A tyrosine sits in the middle of the binding site on this rhodanese domain-containing protein from Thoracicalcarea. To one side lies the target's N-terminal helix, and to the other a short stretch of mostly hydrophobic and aromatic residues. A 67-residue minibinder spans the site with its second and third helices. All structures here are computed, so every effect on binding is a prediction rather than a measurement.

Target sequence: MNILLYTIRKKFSGVQHVSTDTVYGWLVPRPRADLLLLDTRSAAEFGVSRLPGAVHLDPDSDDATVRRTLTRHLPPPAAGAERERTTIACYCSVGYRSSVTAQRLNALRAQPAAAEPPLPGYEAVNIEGSIFKWANEGKPLEGADGQPTRFVHPYDKIFGRLLDKSLWKFPEKQ

Starting binder: MRRRRRNAEDREEARKFLEELEEELRSGKISEEEAIERFIEMLTRFPNDVSEDFLAEFYEFFERLKQ

The predicted pose of the binder on its target:
């Protein structure tokens, strides 16, 4: 685990990596209004479970789809106050795909959209250890039906070894 | 699920790099720390979807050495 997380942090040194405990503190006792949890896994993985209130972003989405997703889910500026900033906390299984996505979102923020209005201010960050670490720590998860669950799609047999086997769930085949 | 587009030339080059790294580590020519640093350098040379695949392979190799 630690070697993998170190490797990811070093590869994506321009992305902020935040702990699962920090993100948990942002959700409890109630979620921050300026927080968006972004699940950067496949639809099959997301369909098994997600962090509470997470929004799915297909990693293969084009920039226009990404912009529309963010516009739909970013809170508007409250009273038109100065540069309100949303934290977009990205996660995947272990943090690689989500670090790619966080880097992409921060680059996109810096580019004007020729055909679309500018996005609200945000900073994209990676949840270090992602859903595997979160689940292993016993932190809360939701199923597709909105009900609590402990289970997580293990991604594959190699990375799945980082997830406690008692927490494994595959769509329909398990 | 990890069916992003792949560059066959990059994958072949990355695989050869990883095979050399694993042999050097197994033979004791380099330390574990040196192997990790060289693997991080490899990850910066290849497209992200290629790099993710080899991250999984490197992790599996590294775990097998500890057993």
């Amino acid at each position: 685990m630690n070697i993998l997380l170190y490797t990811i942090r070093k590869k994506f040194s321009g992305v902020q990596h935040v702990s699962t405990d920090t993100v948990y503190g942002w959700l409890v006792p109630r979620p921050r209004a300026d927080l968006l949890l972004l699940d950067t896994r496949s639809a099959a993985e997301f369909g098994v479970s997600r962090l509470p209130g997470a929004v799915h972003l297909d990693p293969d989405s084009d920039d226009a789809t990404v912009r529309r997703t963010l516009t739909r889910h970013l809170p508007p500026p409250a009273a038109g106050a100065e540069r309100e900033r949303t934290t977009i906390a990205c996660y995947c299984s272990v943090g690689y795909r989500s670090s790619v996505t966080a880097q992409r979102l921060n680059a996109l923020r810096a580019q004007p959209a020729a055909a679309e209005p500018p996005l609200p201010g945000y900073e994209a960050v990676n949840i270090e250890g992602s859903i595997f670490k979160w689940a292993n720590e016993g932190k809360p998860l939701e199923g597709a039906d909105g009900q609590p669950t402990r289970f997580v799609h293990p991604y594959d047999k190699i990375f799945g070894r980082l997830l406690d086997k008692s927490l494994w769930k595959f769509p329909e085949k398990q | 699920m990890r069916r992003r587009r792949r560059n066959a030339e990059d994958r072949e080059e990355a695989r050869k790099f990883l095979e050399e790294l694993e042999e050097e580590l197994r033979s004791g020519k380099i330390s574990e720390e040196e192997a990790i640093e060289r693997f991080i350098e490899m990850l910066t040379r290849f497209p992200n979807d290629v790099s993710e695949d080899f991250l999984a392979e490197f992790y599996e190799f590294f775990e097998r050495l500890k057993q």

Each variant is made from the running best and compared with it. All changes are in the binder.

## Variant 1: Glu60Phe

Glu60Phe is predicted to be beneficial. On helix 3, the glutamate only grazes target Ile158, whereas phenylalanine lies against target Arg161 and Leu162. An aromatic ring probably suits the leucine and the arginine's long hydrocarbon stem. This variant becomes the running best.

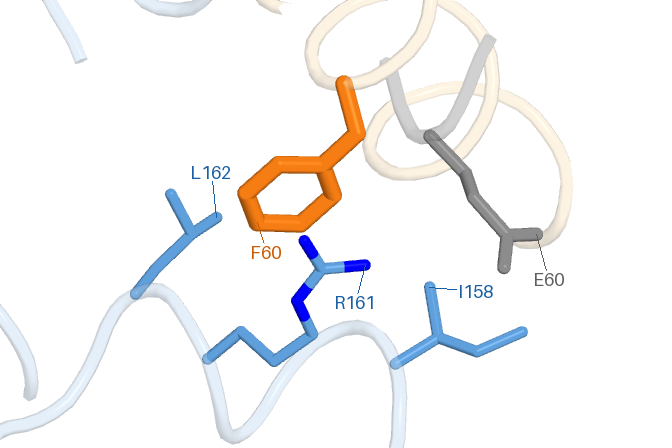
Glu60Phe beside target Ile158, Arg161 and Leu162, with the old side chain gray, the new one orange and target residues blue. The close-ups each come from a single predicted structure, whose polar contacts are dashed; the text goes by what most predictions agree on, which may be fewer bonds.

## Variant 2: Leu55Met and Glu57Met

This pair brings a large predicted loss and is discarded. Leu55 had nestled against target Leu4 and Tyr96, and Glu57 against target Ile158, but the variant cannot be placed reliably. Flexible methionine may fill the leucine's space poorly, though either change could be responsible.

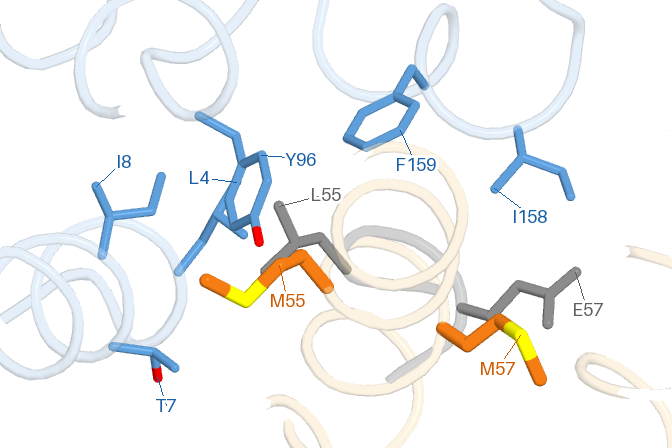
Leu55Met and Glu57Met with target Leu4, Tyr96 and Ile158.

## Variant 3: Arg3Lys, Glu52Asn and Ala56Val

The variant with these three changes is expected to be a much stronger binder. Asn52 gives up glutamate's salt bridge to target Arg97 but hydrogen-bonds to target Tyr155, as neighboring Asp53 now does too. Val56 keeps alanine's contacts with target Ile158 and Phe159 and reaches Leu162 as well. Position 3 makes no lasting contact. Fuller hydrophobic packing and better polar pairing plausibly help, though their shares cannot be separated. All three changes carry forward.

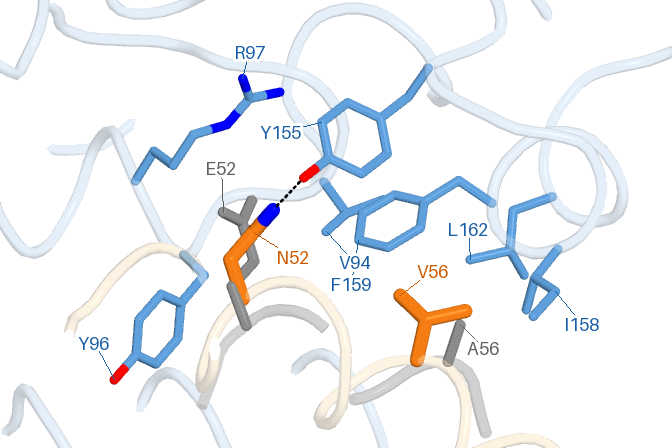
Glu52Asn and Ala56Val near target Arg97, Tyr155, Ile158, Phe159 and Leu162.

## Variant 4: Ile36Val, Glu57Ala and Lys66Met

Together these are predicted to be strongly deleterious. On helix 2, position 36 shifts from target Tyr6 and Thr7 to Ile3 and Tyr6. Position 57 still skims target Ile158, and position 66 loses a faint contact with target Ile3. Such small differences do not explain the result. None of the changes is kept.

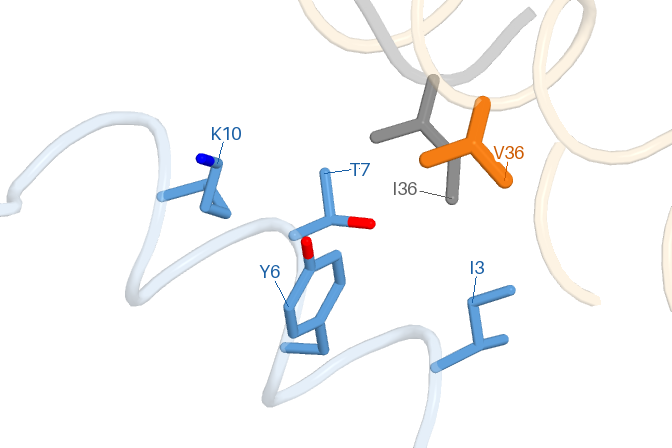
Ile36Val beside target Ile3, Tyr6 and Thr7.

## Variant 5: Ile40Glu, Leu43Ala and Phe60Asn

The combination is predicted to be very harmful and is dropped. Ile40 had covered target Thr7, Lys10 and Lys11, Leu43 had touched the same Lys11, and Phe60 had met target Ile158, Arg161 and Leu162. No dependable bound arrangement emerges, probably because hydrophobic surface disappears from both helices at once.

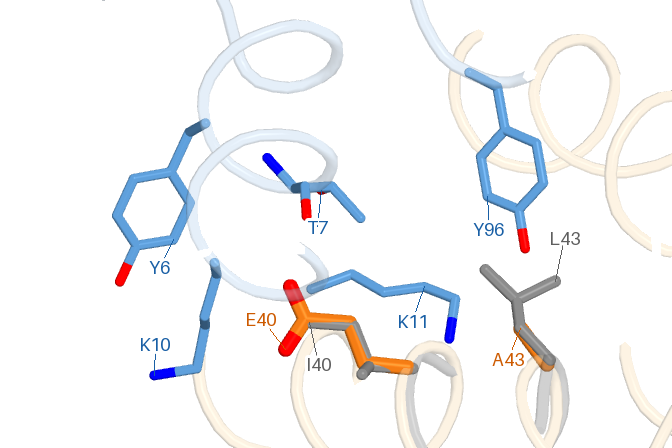
Ile40Glu and Leu43Ala, overlaid on the earlier pose, with target Thr7, Lys10 and Lys11.

## Variant 6: Tyr59Asn

Tyr59Asn is predicted to be neutral. Asparagine retains the tyrosine's contact with target Leu4, loses target Leu162 and hydrogen-bonds to the backbone of target Met1. The new bond may offset the lost packing. The running best keeps tyrosine.

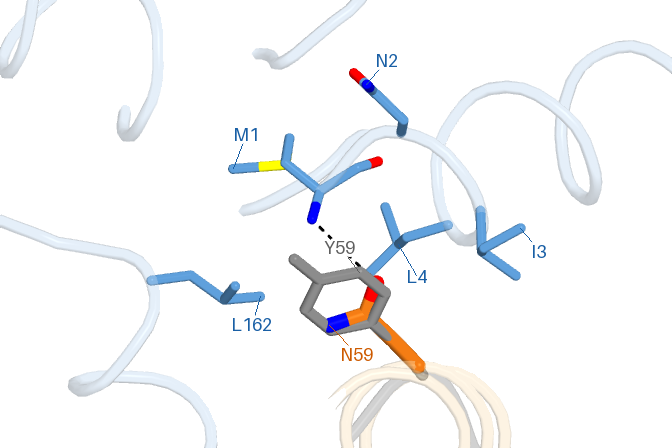
Tyr59Asn near target Met1, Leu4 and Leu162.

## Variant 7: Asn52Tyr and Tyr59Ile

A much weaker binder is expected from this pair, which is set aside. Tyr52 hydrogen-bonds to target Arg97, but both Asn52's and Asp53's bonds to target Tyr155 disappear. Ile59 trades target Leu162 for Ile3. Since position 59 tolerated asparagine, the bulky ring at 52 is the likelier cause, although it is not isolated.

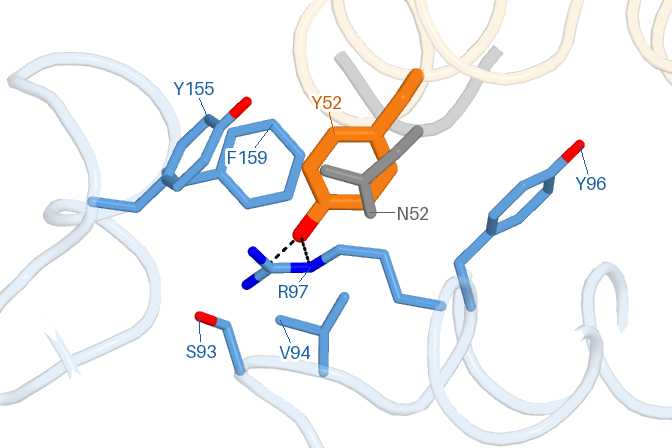
Asn52Tyr among target Tyr96, Arg97, Tyr155 and Phe159.

## Variant 8: Leu55Val and Phe60Arg

These changes give a large predicted loss, with no trustworthy model of the complex. Valine may be too short to replace Leu55 among target Leu4, Thr7, Ile8 and Tyr96. Arg60 would exchange the ring's packing for a positive charge beside target Arg161. The running best stands.

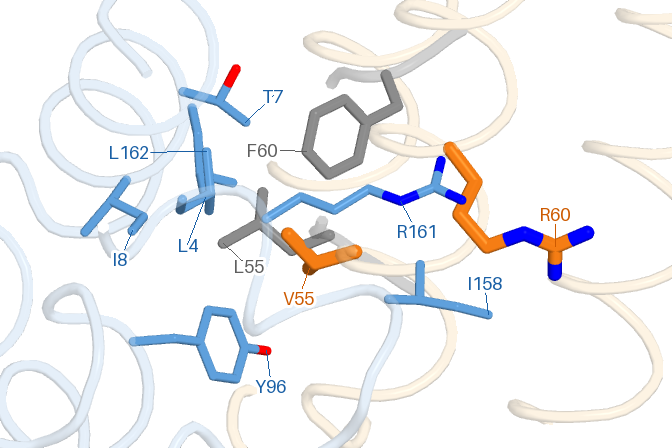
Leu55Val and Phe60Arg with target Leu4, Ile8, Tyr96, Arg161 and Leu162.

## Variant 9: Glu37Asp and Asn48Val

This pair is predicted to be helpful. Glu37 scarcely reached target Lys10, but the shorter aspartate forms a salt bridge with it. Asn48 touched only target Val100, while valine also contacts target Tyr96 and Arg97, a surface that seems suited to a compact nonpolar group. Either change may contribute, and both enter the running best.

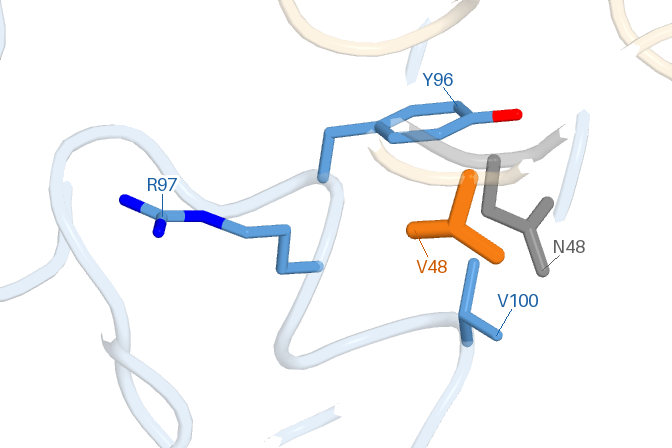
Asn48Val against target Tyr96, Arg97 and Val100.

## Variant 10: Asn52Phe and Asp53Arg

The two changes are predicted to be deleterious and are not retained. Both original residues hydrogen-bond to target Tyr155. Phe52 rests against that tyrosine but cannot make the bond, and Arg53 only brushes it. Losing this polar pairing apparently outweighs removing a negative charge near target Asp156.

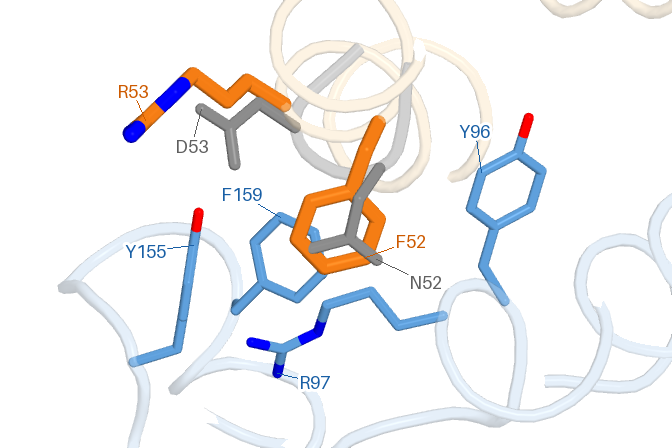
Asn52Phe and Asp53Arg near target Tyr96, Arg97, Tyr155 and Phe159.

## Variant 11: Asp10Asn and Ala14Leu

Here the result is a predicted gain. Both positions lie on helix 1, and neither holds a contact with the target before or after. Elsewhere, binder Phe39 meets target Thr7, and binder Ser51 gains a hydrogen bond to target Tyr96. The effect is presumably indirect, perhaps through packing of the binder's own helices. Both changes carry forward.

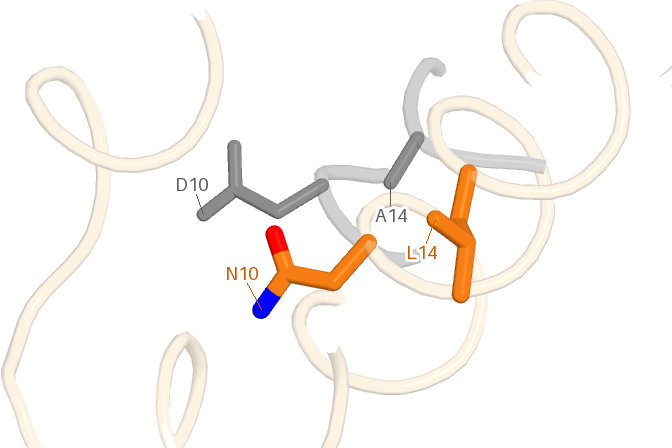
Asp10Asn and Ala14Leu, with the old binder overlaid on the new pose and no target residue near enough to draw.

## Variant 12: Ile36Val

On its own, Ile36Val is predicted to be harmless. Valine touches target Ile3, Tyr6 and Thr7 just as isoleucine does. This points toward position 57 or 66 as the trouble in variant 4, although the background now differs. Isoleucine stays.

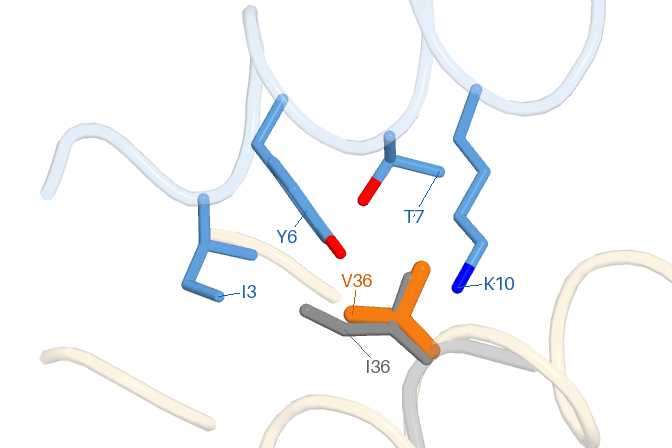
Ile36Val with target Ile3, Tyr6 and Thr7.

## Variant 13: Ser51Val

Ser51Val is predicted to be strongly deleterious. Valine still touches target Tyr96 but lacks serine's hydrogen bond to it, and binder Leu43 loses contact with target Lys11 and Tyr96. The branched side chain may crowd a spot that suits a small polar residue. Serine is retained.

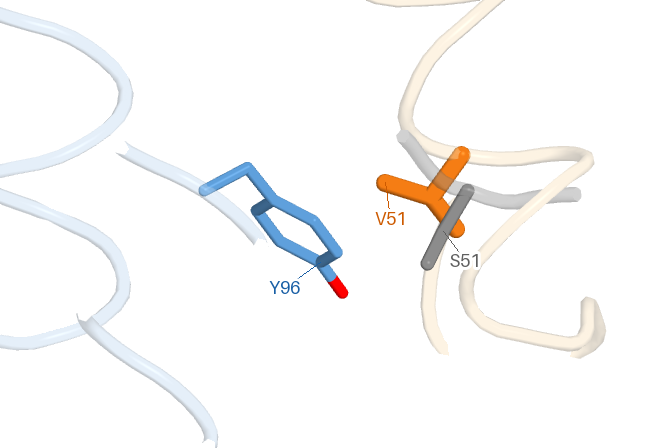
Ser51Val next to target Tyr96.

## Variant 14: Asp53Arg and Tyr59His

The predicted effect of this pair is neutral. Arg53 preserves the hydrogen bond to target Tyr155 and replaces a like-charge approach to target Asp156 with a salt bridge. His59 keeps target Leu4 but loses Asn2 and Leu162, while binder Ser51 and Asn52 lose their hydrogen bonds. Gains and losses may cancel, and neither change is adopted. Tolerance of Arg53 here suggests that Phe52 was the main problem in variant 10.

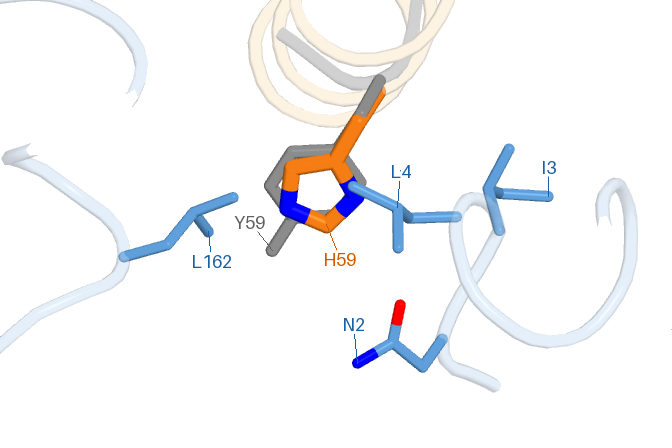
Tyr59His near target Asn2, Leu4 and Leu162.

## Variant 15: Ser51Val and Tyr59His

This variant is expected to be a far weaker binder and is discarded. His59 contacts target Leu4 and Leu162 and hydrogen-bonds to the backbone of target Met1. Val51 again lacks the bond to target Tyr96, and binder Leu43 and Asn52 lose touch with that ring. Ser51Val alone gave a large predicted loss, so it probably dominates. Variant 14 lost the same bond without a net penalty, which suggests that valine's shape matters too.

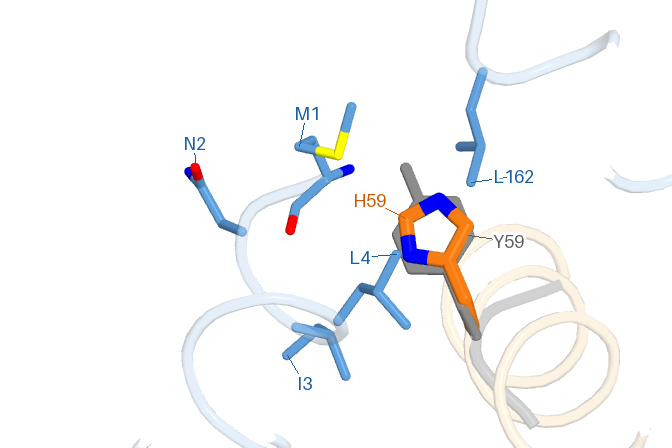
Tyr59His beside target Met1, Leu4 and Leu162.

## Variant 16: Ile40Glu, Asn52Arg and Phe60Asp

These three changes are predicted to be very harmful, and the binding mode becomes uncertain. Acids replace the hydrophobic residues that covered target Lys10, Lys11 and Arg161, while Arg52 would put a positive charge beside target Arg97. Opposite charges may be a poor substitute for packing, though no single change can be blamed. The running best is unchanged.

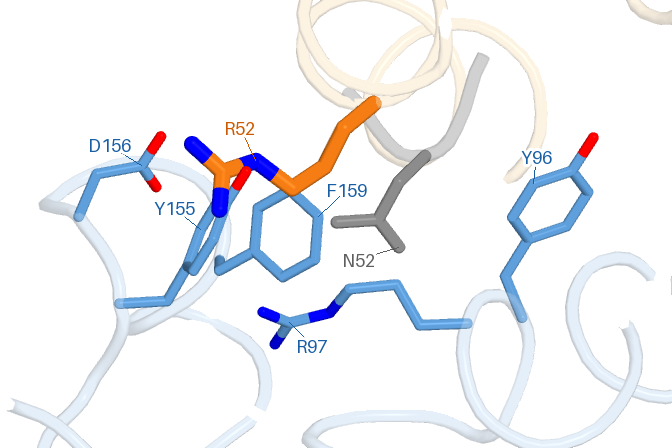
Asn52Arg, overlaid on the earlier pose, with target Tyr96, Arg97, Tyr155 and Phe159.

## Variant 17: Val48Thr and Phe60Trp

Neither a gain nor a loss is predicted for this pair. Threonine, shaped much like valine, keeps the contacts with target Tyr96, Arg97 and Val100. Trp60 still lies against target Arg161 and Leu162 and now hydrogen-bonds to the backbone of target Ile158. Similar shapes appear to serve equally well. Valine and phenylalanine remain.

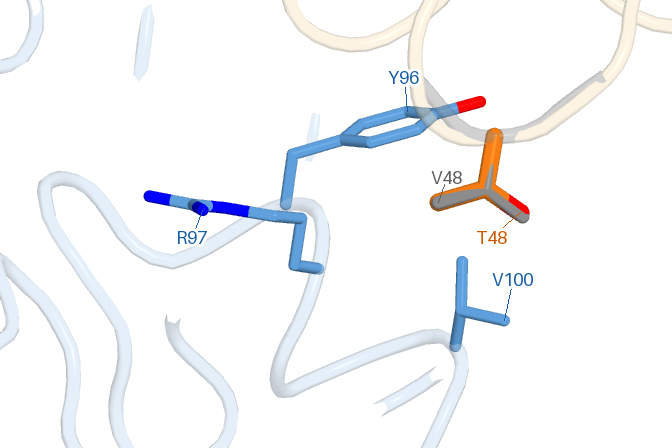
Val48Thr against target Tyr96, Arg97 and Val100.

## Variant 18: Val48Ile, Asn52Gln and Phe62Met

This set is predicted to be neutral. Ile48 preserves valine's contacts, and Met62 touches target Ile3 as phenylalanine did. Gln52 keeps the hydrogen bond to target Tyr155 and adds one to target Arg97, while binder Ser51 loses its bond to target Tyr96. Each replacement conserves the original's chemical character, which probably explains the tolerance. None is adopted.

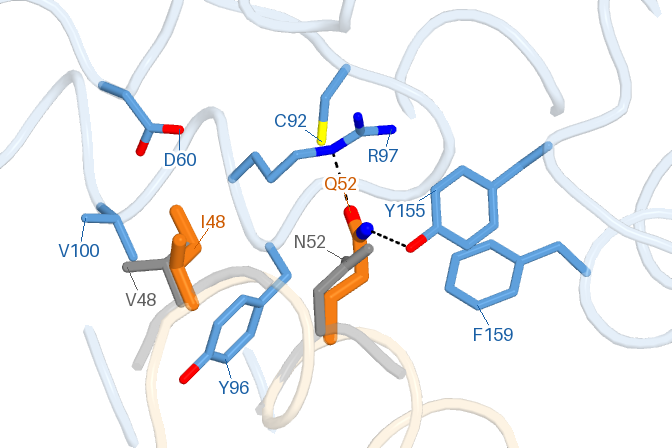
Asn52Gln and Val48Ile among target Tyr96, Arg97, Val100 and Tyr155.

## What the target wants

The best design overall is variant 11, which is expected to be a much stronger binder than the start and has a confidently modeled interface. It carries Arg3Lys, Asp10Asn, Ala14Leu, Glu37Asp, Asn48Val, Glu52Asn, Ala56Val and Glu60Phe.

Final binder: MRKRRRNAENREELRKFLEELEEELRSGKISEEEAIDRFIEMLTRFPVDVSNDFLVEFYFFFERLKQ

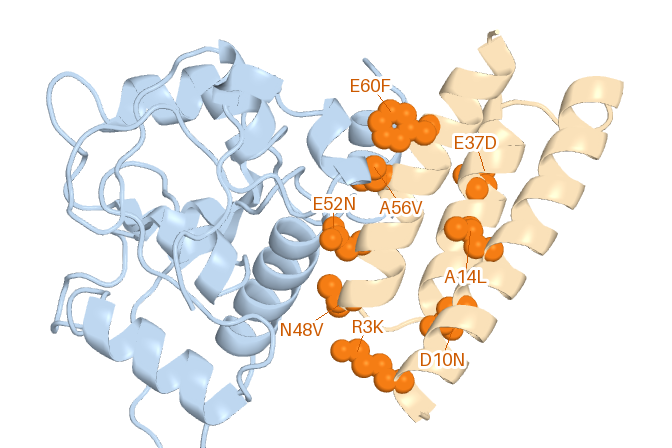
The final complex, with the target pale blue, the binder pale orange and side chains that differ from the start as orange spheres.

The predictions favor a hydrophobic face on helices 2 and 3. Binder Ile36, Ile40 and Leu43 follow the target's N-terminal helix, and Leu55 sits between that helix and target Tyr96. A compact, branched residue suits position 48 by target Val100. Valine at 56 and an aromatic ring at 60 cover the target patch of Ile158, Phe159, Arg161 and Leu162.

The favored polar residues are serine at 51 beside target Tyr96, an amide at 52 and a hydrogen-bonding partner at 53 for target Tyr155, and aspartate at 37 opposite target Lys10. Position 59 is comparatively forgiving.

The clearest change to avoid is valine at 51. On the less direct evidence of combined changes, the predictions also disfavor rings or arginine at 52, replacing Leu55, glutamate at 40, and charged or small polar residues at 60, even where a basic target residue lies close by.